User: A tryptophan sits in a loop of my target, a DUF2750 domain-containing protein from Bacillota. What does an antibody Fv need to bind around it?

Target: MNQQEFDSVLKQPSAIRYEYFIKKVADYEEVWGLFDAGWATADDGQGNLCIPFFPREEFAKHCAVAEWSRYKPKSIDLYSFIETWLAGMKKDNLKASIFPTNTNTAIVEIDILVTDLHTELEKYE

Starting Fv: VH: QVQLVQSGAEVKKPGASVKVSCKASGYTSNLSPLVWVRQAPGQGLEWMGDLNPYDDELFYSENFKGRVTMTRDTSTSTVYMELSSLRSEDTAVYYCARGNTFSGAIDHWGQGTLVTVSS VL: DIQMTQSPSSLSASVGDRVTITCQASQDAFNKLSWYQQKPGKAPKLLIYYTNRLEDGVPSRFSGSGSGQDYTLTISSLQPEDFATYYCLQPANSQLTFGQGTKLEIK

A model of the two together, with the target as the first chain:
Amino acid sequence: MNQQEFDSVLKQPSAIRYEYFIKKVADYEEVWGLFDAGWATADDGQGNLCIPFFPREEFAKHCAVAEWSRYKPKSIDLYSFIETWLAGMKKDNLKASIFPTNTNTAIVEIDILVTDLHTELEKYE
Amino acid sequence: QVQLVQSGAEVKKPGASVKVSCKASGYTSNLSPLVWVRQAPGQGLEWMGDLNPYDDELFYSENFKGRVTMTRDTSTSTVYMELSSLRSEDTAVYYCARGNTFSGAIDHWGQGTLVTVSS
Amino acid sequence: DIQMTQSPSSLSASVGDRVTITCQASQDAFNKLSWYQQKPGKAPKLLIYYTNRLEDGVPSRFSGSGSGQDYTLTISSLQPEDFATYYCLQPANSQLTFGQGTKLEIK
Repeated sequence: MNQQEFDSVLKQPSAIRYEYFIKKVADYEEVWGLFDAGWATADDGQGNLCIPFFPREEFAKHCAVAEWSRYKPKSIDLYSFIETWLAGMKKDNLKASIFPTNTNTAIVEIDILVTDLHTELEKYE
Repeated sequence: QVQLVQSGAEVKKPGASVKVSCKASGYTSNLSPLVWVRQAPGQGLEWMGDLNPYDDELFYSENFKGRVTMTRDTSTSTVYMELSSLRSEDTAVYYCARGNTFSGAIDHWGQGTLVTVSS
Repeated sequence: DIQMTQSPSSLSASVGDRVTITCQASQDAFNKLSWYQQKPGKAPKLLIYYTNRLEDGVPSRFSGSGSGQDYTLTISSLQPEDFATYYCLQPANSQLTFGQGTKLEIK
């Protein structure tokens, strides 16, 4: 991805970055997180734990700073993400933090994220 | 119900190797790393390594300096931990256990395998 | 590597007492701390994960708290079955590290 696209996407509101995430992970069939013997977590400021996910490696690496500086980008196959990761997160009462930046993120309920991913995947059938 | 059943006790001489097996039943594969932990007599718990079933990625404790090898047989749902170049201080109970890839917690433990290293 | 300092190493208490055990990490553990109980001759048992989440089947007299580098396990009213050794665990830096343990004995 070129630098102009990278910078432009990072400046978008979280709702637009969420739509970008859905489109890109459906197209490339992979999701990126931050991993260091476990997946990175964040608190949403209301006592909920969230797992950050990114549409591309470069965006995950960009967030590997401060408390996440020890973490490295790691990909998850999209179908394993939907069938296994999101199901496990729901069981553990975890939310998804979709495409965070240093200023904001989209905190998404698991069932909504699953629905949006399935809807986007239907475009490739 | 998750069950982790380990192989039986072993007695080894210094310099030998030991291979402990752990057979999982009810084990769901992609969210539950298999973890190895040991405990010497009268001592605390020591993490040895874990196997991520999602991609078979392995993490080893630096304390064993490459003496630990973990392998998996998916056809029998069995994981093996081999410790080489045994020393008397390797006398311990060896546990396999189920981890959680999100919290890092260990939520289910095998019964333990006593390995005794003596001349 | 992260060091875990668990305190106290041993503790004598009576049934009905409130007991507090602490773990201090050398770096921020980011609330990924878990607590285990071990009775003699038995495998450890998970009590608390993510600092303050109670594992299913664990009595509500057990609770956890903390943040950053400092974490606490509390037993609000000690029962006879609670006399055991307790361990904390943190998973940071791809190296799982246990505290050295706290032996809780009957007074």

Expert: That tryptophan is W39, in a site of loops, strands and helices. Every structure and binding outcome here comes from computation, not experiment. Numbering is sequential along each chain; binder residues are marked heavy or light, and unmarked residues are the target's. Each trial is compared with the reference, the best design so far.

User: If I introduce heavy Y54L, does predicted binding go down?

Expert: Yes, it drops sharply. The CDR-H2 tyrosine rests against W85 and hydrogen-bonds to the backbone of D77. Leucine has neither ring nor hydroxyl, which may be why the complex can no longer be modelled reliably.

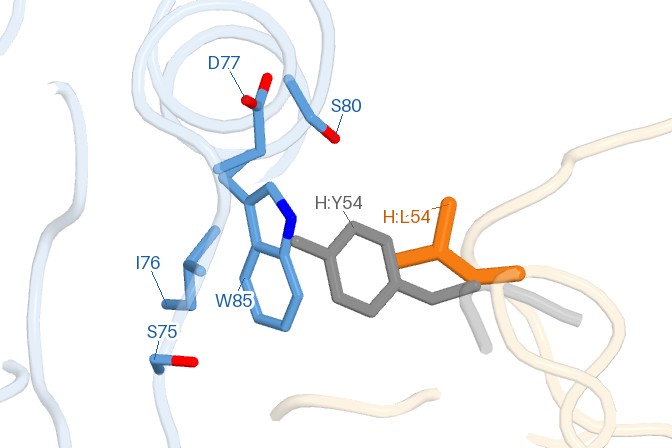
Heavy Y54L near D77 and W85, with the old side chain gray, the new one orange and target residues blue. Here and below, any dashes link polar atoms that lie close in one sampled model; the text goes by what most predictions agree on, which may be fewer bonds.

User: Would light F30N tighten or loosen the grip?

Expert: Loosen it, the predictions say. In CDR-L1, phenylalanine lies against E67. Asparagine hydrogen-bonds to Y71 instead, and the light D28 backbone bonds to R70, but these apparently do not repay the lost packing.

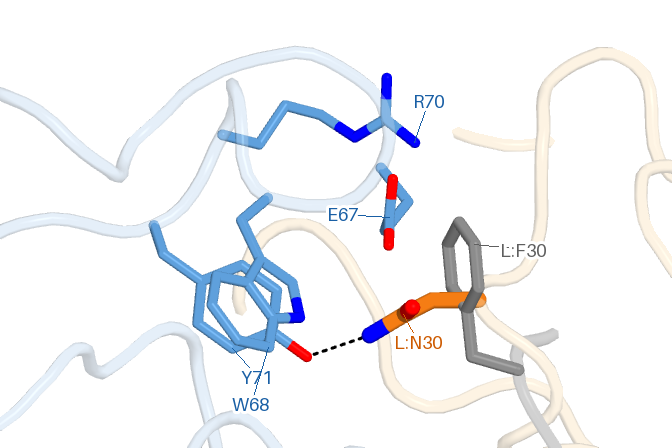
Light F30N among E67, R70 and Y71.

User: How do heavy D55E, light R53Y and light L96I together affect the favourability of binding?

Expert: It is predicted to fall steeply. In the reference, heavy D55 forms a salt bridge with K74, light R53 bonds to the D92 backbone, and light L96 makes no lasting contact. The variant has no dependable pose, and no single substitution can be blamed.

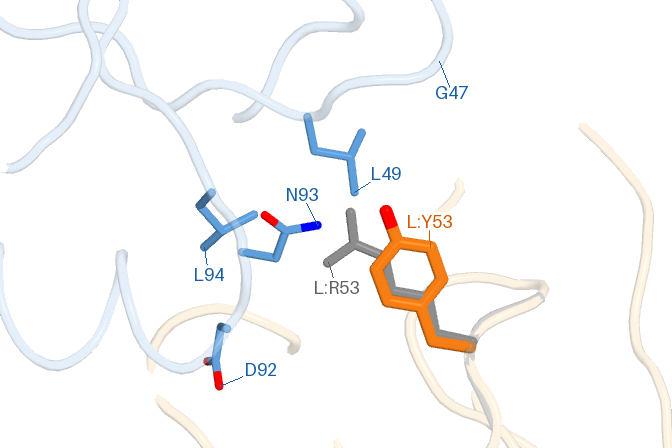
Light R53Y, laid onto the earlier pose, near L49 and D92.

User: What do heavy Y54L, F59L and T101F do to affinity?

Expert: They lower predicted affinity greatly, leaving the pose uncertain. Heavy F59 lies against F35, while heavy T101 grips W39 through packing and hydrogen bonds, including one between backbones. Heavy Y54L is already damaging alone, so this says little about the others.

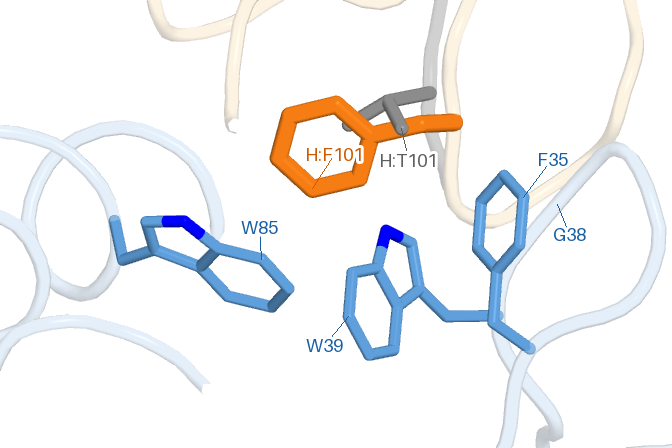
Heavy T101F beside G38 and W39.

User: Would ordering light K32H give me a better binder?

Expert: Yes, a far better one by prediction, and it becomes the reference. Lysine bonds to the W39 backbone and leans on T41. Histidine keeps that bond, packs against G38 and hydrogen-bonds to Y71. Light P91 also settles against A37, although light N93 loses its bond to R70 and light S94 its side-chain bond to D36. A compact polar ring probably fits this loop better than a long, flexible cation.

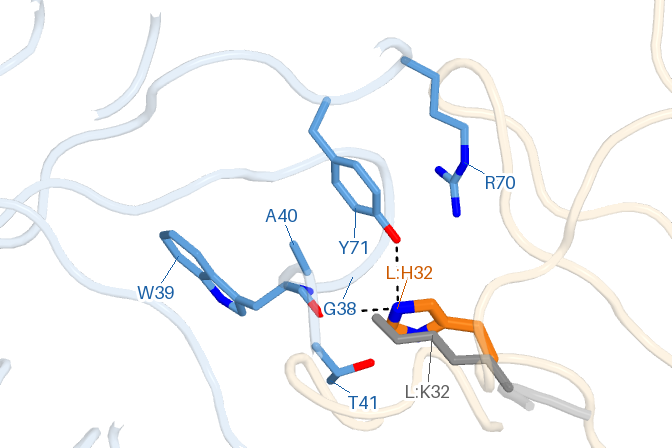
Light K32H beside G38, W39 and Y71.

User: If I add heavy N100K, heavy T101N and light P91W, does binding go down?

Expert: Yes, heavily, in the prediction. Heavy K100 loses the asparagine's bond to D92, heavy N101 leaves W39 for D92, and light W91 only grazes T41 and R70, where proline packed against A37. The pose shifts and light H32 also releases W39, suggesting that this loop anchors the Fv.

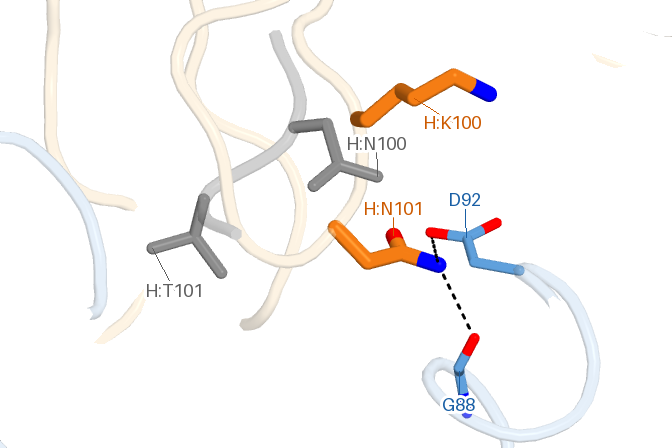
Heavy T101N and N100K near G88 and D92, with the old binder laid onto the new pose.

User: Would light F30L tighten or loosen the grip?

Expert: Loosen it greatly, as modelled. Leucine packs against D36 and Y71 rather than E67. Farther away, the heavy D55 salt bridge to K74 and the heavy T101 backbone bond to W39 disappear, and heavy R98 nears the like-charged K91. The cost seems spread across the interface.

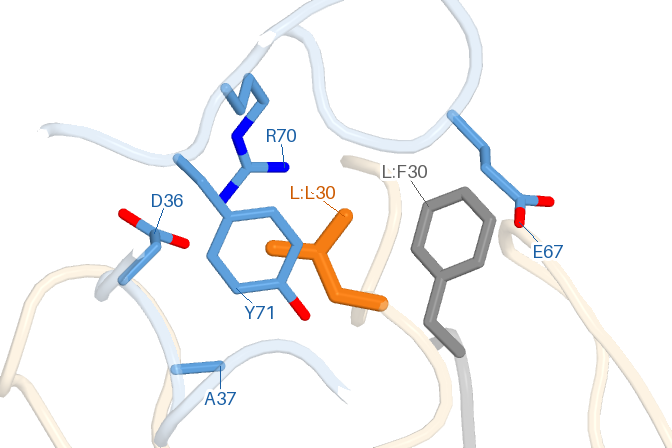
Light F30L among D36, E67 and Y71.

User: How does light Y50F affect the favourability of binding?

Expert: The computed favourability falls a long way. Both rings pack against T41, L49 and L94 from CDR-L2, so the contacts do not explain it. Only the hydroxyl differs, which argues for keeping tyrosine.

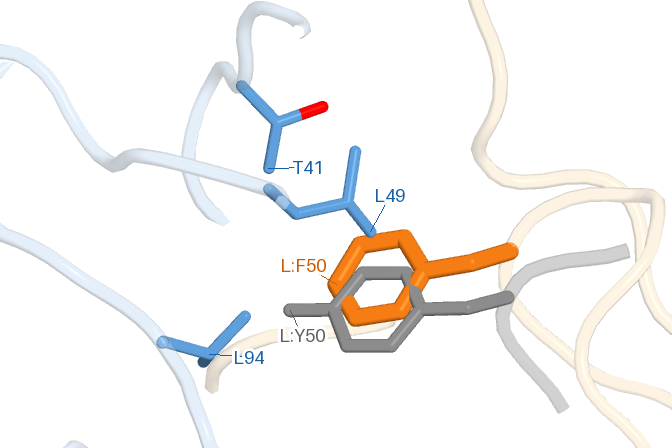
Light Y50F against T41, L49 and L94.

User: What does light S94I do to affinity?

Expert: It lowers predicted affinity markedly. Isoleucine keeps this CDR-L3 position's backbone bond to D36 and adds packing against F35 and D36, but heavy Y54 comes off W85. A bulky, branched side chain here may nudge the Fv out of place.

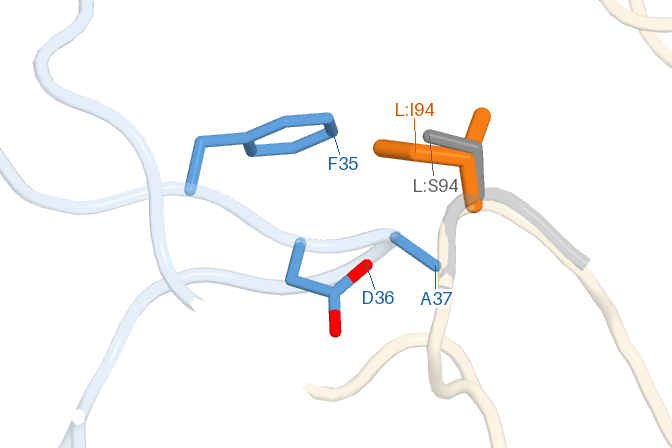
Light S94I beside F35, D36 and A37.

User: Would ordering light D28Q, F30M and R53S give me a better binder?

Expert: No, a much worse one is predicted. Light Q28 firms up a marginal contact with R70 through its backbone, and light M30 moves from E67 to Y71. Light S53 gives up arginine's contacts with L49 and D92, plausibly because it is too short. Heavy T101 also loses its hydrogen bonds to W39. These effects cannot be separated.

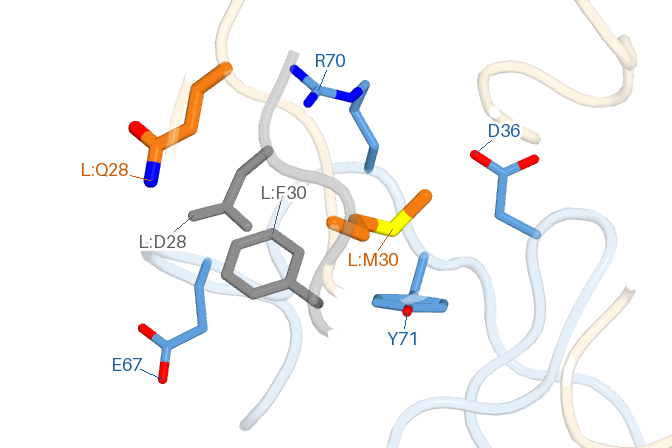
Light F30M and D28Q near E67, R70 and Y71.

User: If I introduce heavy S29D, heavy L31Y and light H32Y, does binding go down?

Expert: Yes, predicted binding plunges, and no trustworthy pose emerges. In the reference, heavy S29 skims T84, heavy L31 nestles against T84 and W85, and light H32 fits the W39 loop. Either tyrosine could crowd its site, but neither is tested alone.

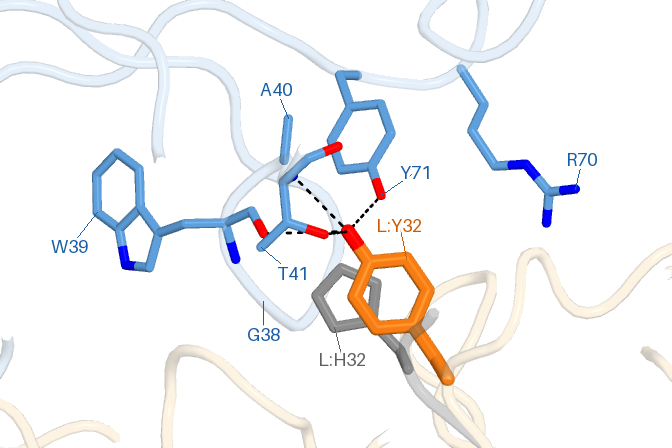
Light H32Y beside G38, W39 and Y71.

User: Would light N31Y tighten or loosen the grip?

Expert: Tighten it, by prediction, so it joins light H32 in the reference. Asparagine scarcely reaches T41 and L49, whereas tyrosine spreads over A42, D43 and L49, probably covering underused surface. Light F30 also gains W68 and Y71, and light R53 trades L49 for a bond to the N93 backbone.

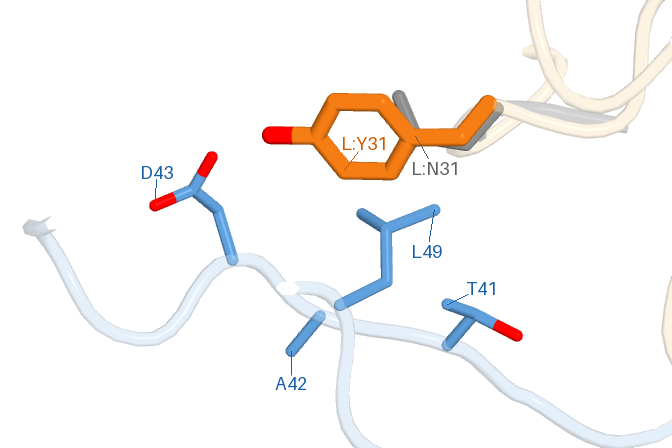
Light N31Y beside A42, D43 and L49.

User: How does light L96N affect the favourability of binding?

Expert: It goes down in the prediction. Leucine only brushes A37, and asparagine makes no stable contact. That hardly explains the loss; perhaps leucine supports CDR-L3 or the pairing of the chains.

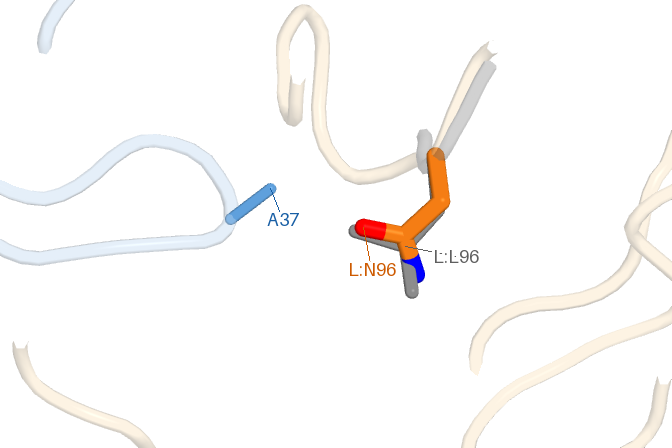
Light L96N near A37.

User: What do heavy Y54K, light F30W and light Y31S do to affinity?

Expert: They lower computed affinity substantially. Heavy K54 bonds to S80, abandoning I76, D77 and W85. Light W30 keeps most of phenylalanine's contacts but loses W68, and light S31 swaps broad packing for a bond to T41. The heavy D55 salt bridge also breaks. Removing either tyrosine is a plausible cause, given the earlier single substitutions.

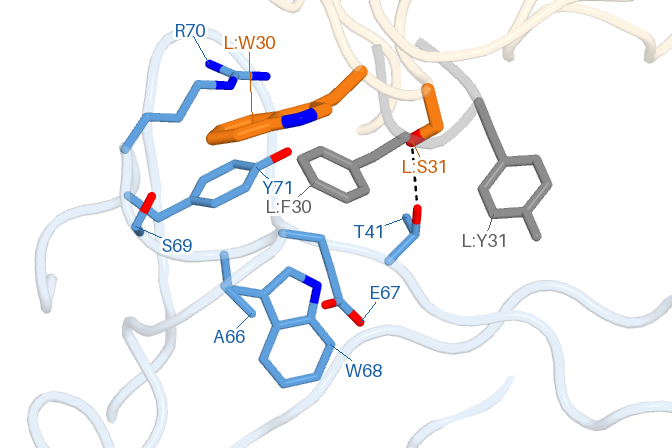
Light F30W and Y31S near T41, E67, R70 and Y71.

User: Would ordering heavy E57W, heavy F59Y and light S94G give me a better binder?

Expert: No, a worse one is expected. Heavy W57 replaces a salt bridge to K74 with packing, heavy Y59 presses closer to F35 and bonds to K74, and light G94 keeps the backbone bond to D36. Heavy T101 loses its backbone bond to W39. The lost charge pairing may matter, though it is not isolated.

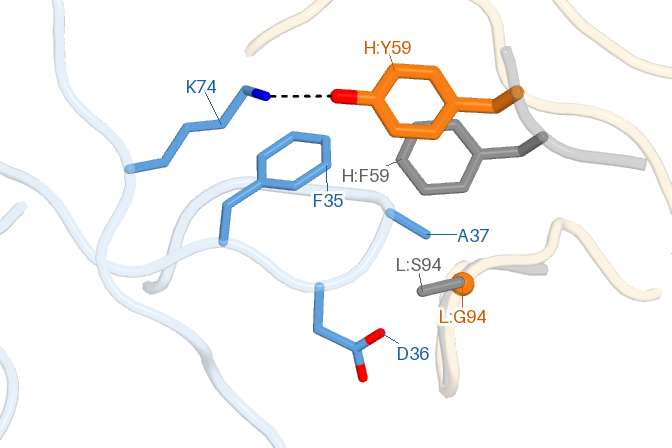
Light S94G and heavy F59Y near F35, D36 and K74.

User: If I introduce heavy F102E, light A92N and light L96I, does binding go down?

Expert: Yes, predicted binding drops steeply, and the Fv cannot be placed with confidence. In the reference, light A92 touches R70, light L96 is peripheral, and heavy F102 fills a hydrophobic pocket of I51, W85, G88, M89 and L94. Burying a carboxylate there is the likeliest problem, though only by inference.

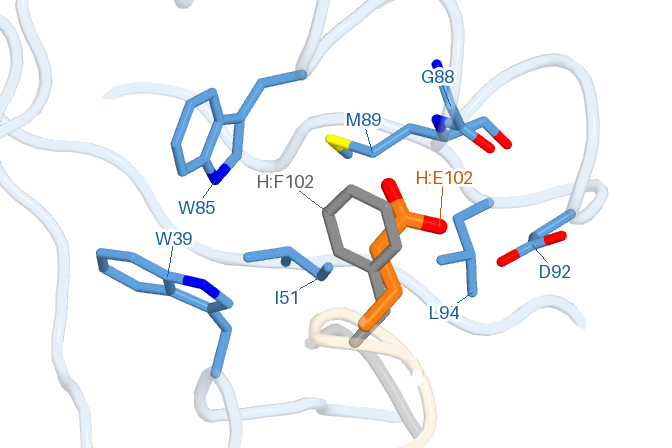
Heavy F102E, laid onto the earlier pose, among I51, W85, M89 and L94.

User: Would light F30L, T51I and S94G tighten or loosen the grip?

Expert: Tighten it, according to the prediction, and all three are kept. Light L30 holds E67 and Y71 but releases W68 and R70, light G94 retains the D36 bond, and light position 51 stays off the target. Light Y31 shifts from D43 to T41, and light H32 regains G38. Light F30L alone scores poorly on an earlier reference, so its effect seems to depend on its neighbours, and no one substitution earns the credit.

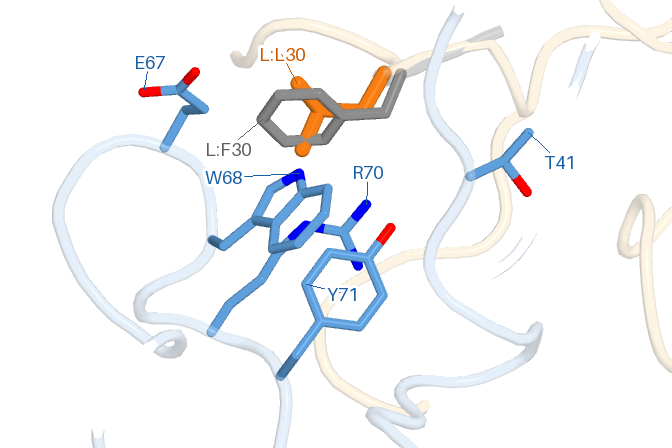
Light F30L beside E67, W68, R70 and Y71.

User: Which design is best overall, and what does this target want?

Expert: The best carries light F30L, N31Y, K32H, T51I and S94G, with the heavy chain unchanged. It is predicted to bind far better than the start, with a confidently modelled interface.

Final Fv: VH: QVQLVQSGAEVKKPGASVKVSCKASGYTSNLSPLVWVRQAPGQGLEWMGDLNPYDDELFYSENFKGRVTMTRDTSTSTVYMELSSLRSEDTAVYYCARGNTFSGAIDHWGQGTLVTVSS VL: DIQMTQSPSSLSASVGDRVTITCQASQDALYHLSWYQQKPGKAPKLLIYYINRLEDGVPSRFSGSGSGQDYTLTISSLQPEDFATYYCLQPANGQLTFGQGTKLEIK

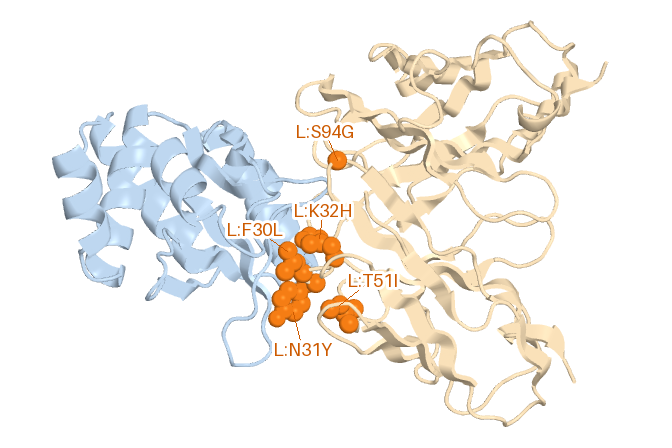
The final complex, with the target pale blue, the binder pale orange and side chains that differ from the start as orange spheres.

The predictions favor holding the W39 loop with threonine at heavy 101 and histidine at light 32, beside phenylalanine at heavy 102 in the hydrophobic pocket. They favor tyrosines at heavy 54 against D77 and W85, at light 31 over A42 and L49, and at light 50 against L49 and L94. Acids at heavy 55 and 57 pair with K74, while heavy N100 and light R53 bond to D92, though these positions, like heavy 101 and 102, are only varied in combination.

Light 94 appears to need a small residue, since its backbone makes the bond to D36. Light 30 suits a hydrophobic side chain, with the choice depending on context. The predictions argue against bulk at light 94, asparagine at light 30 or 96, removing the light Y50 hydroxyl, charge in the pocket, and new contacts that cost the hold on W39 or K74.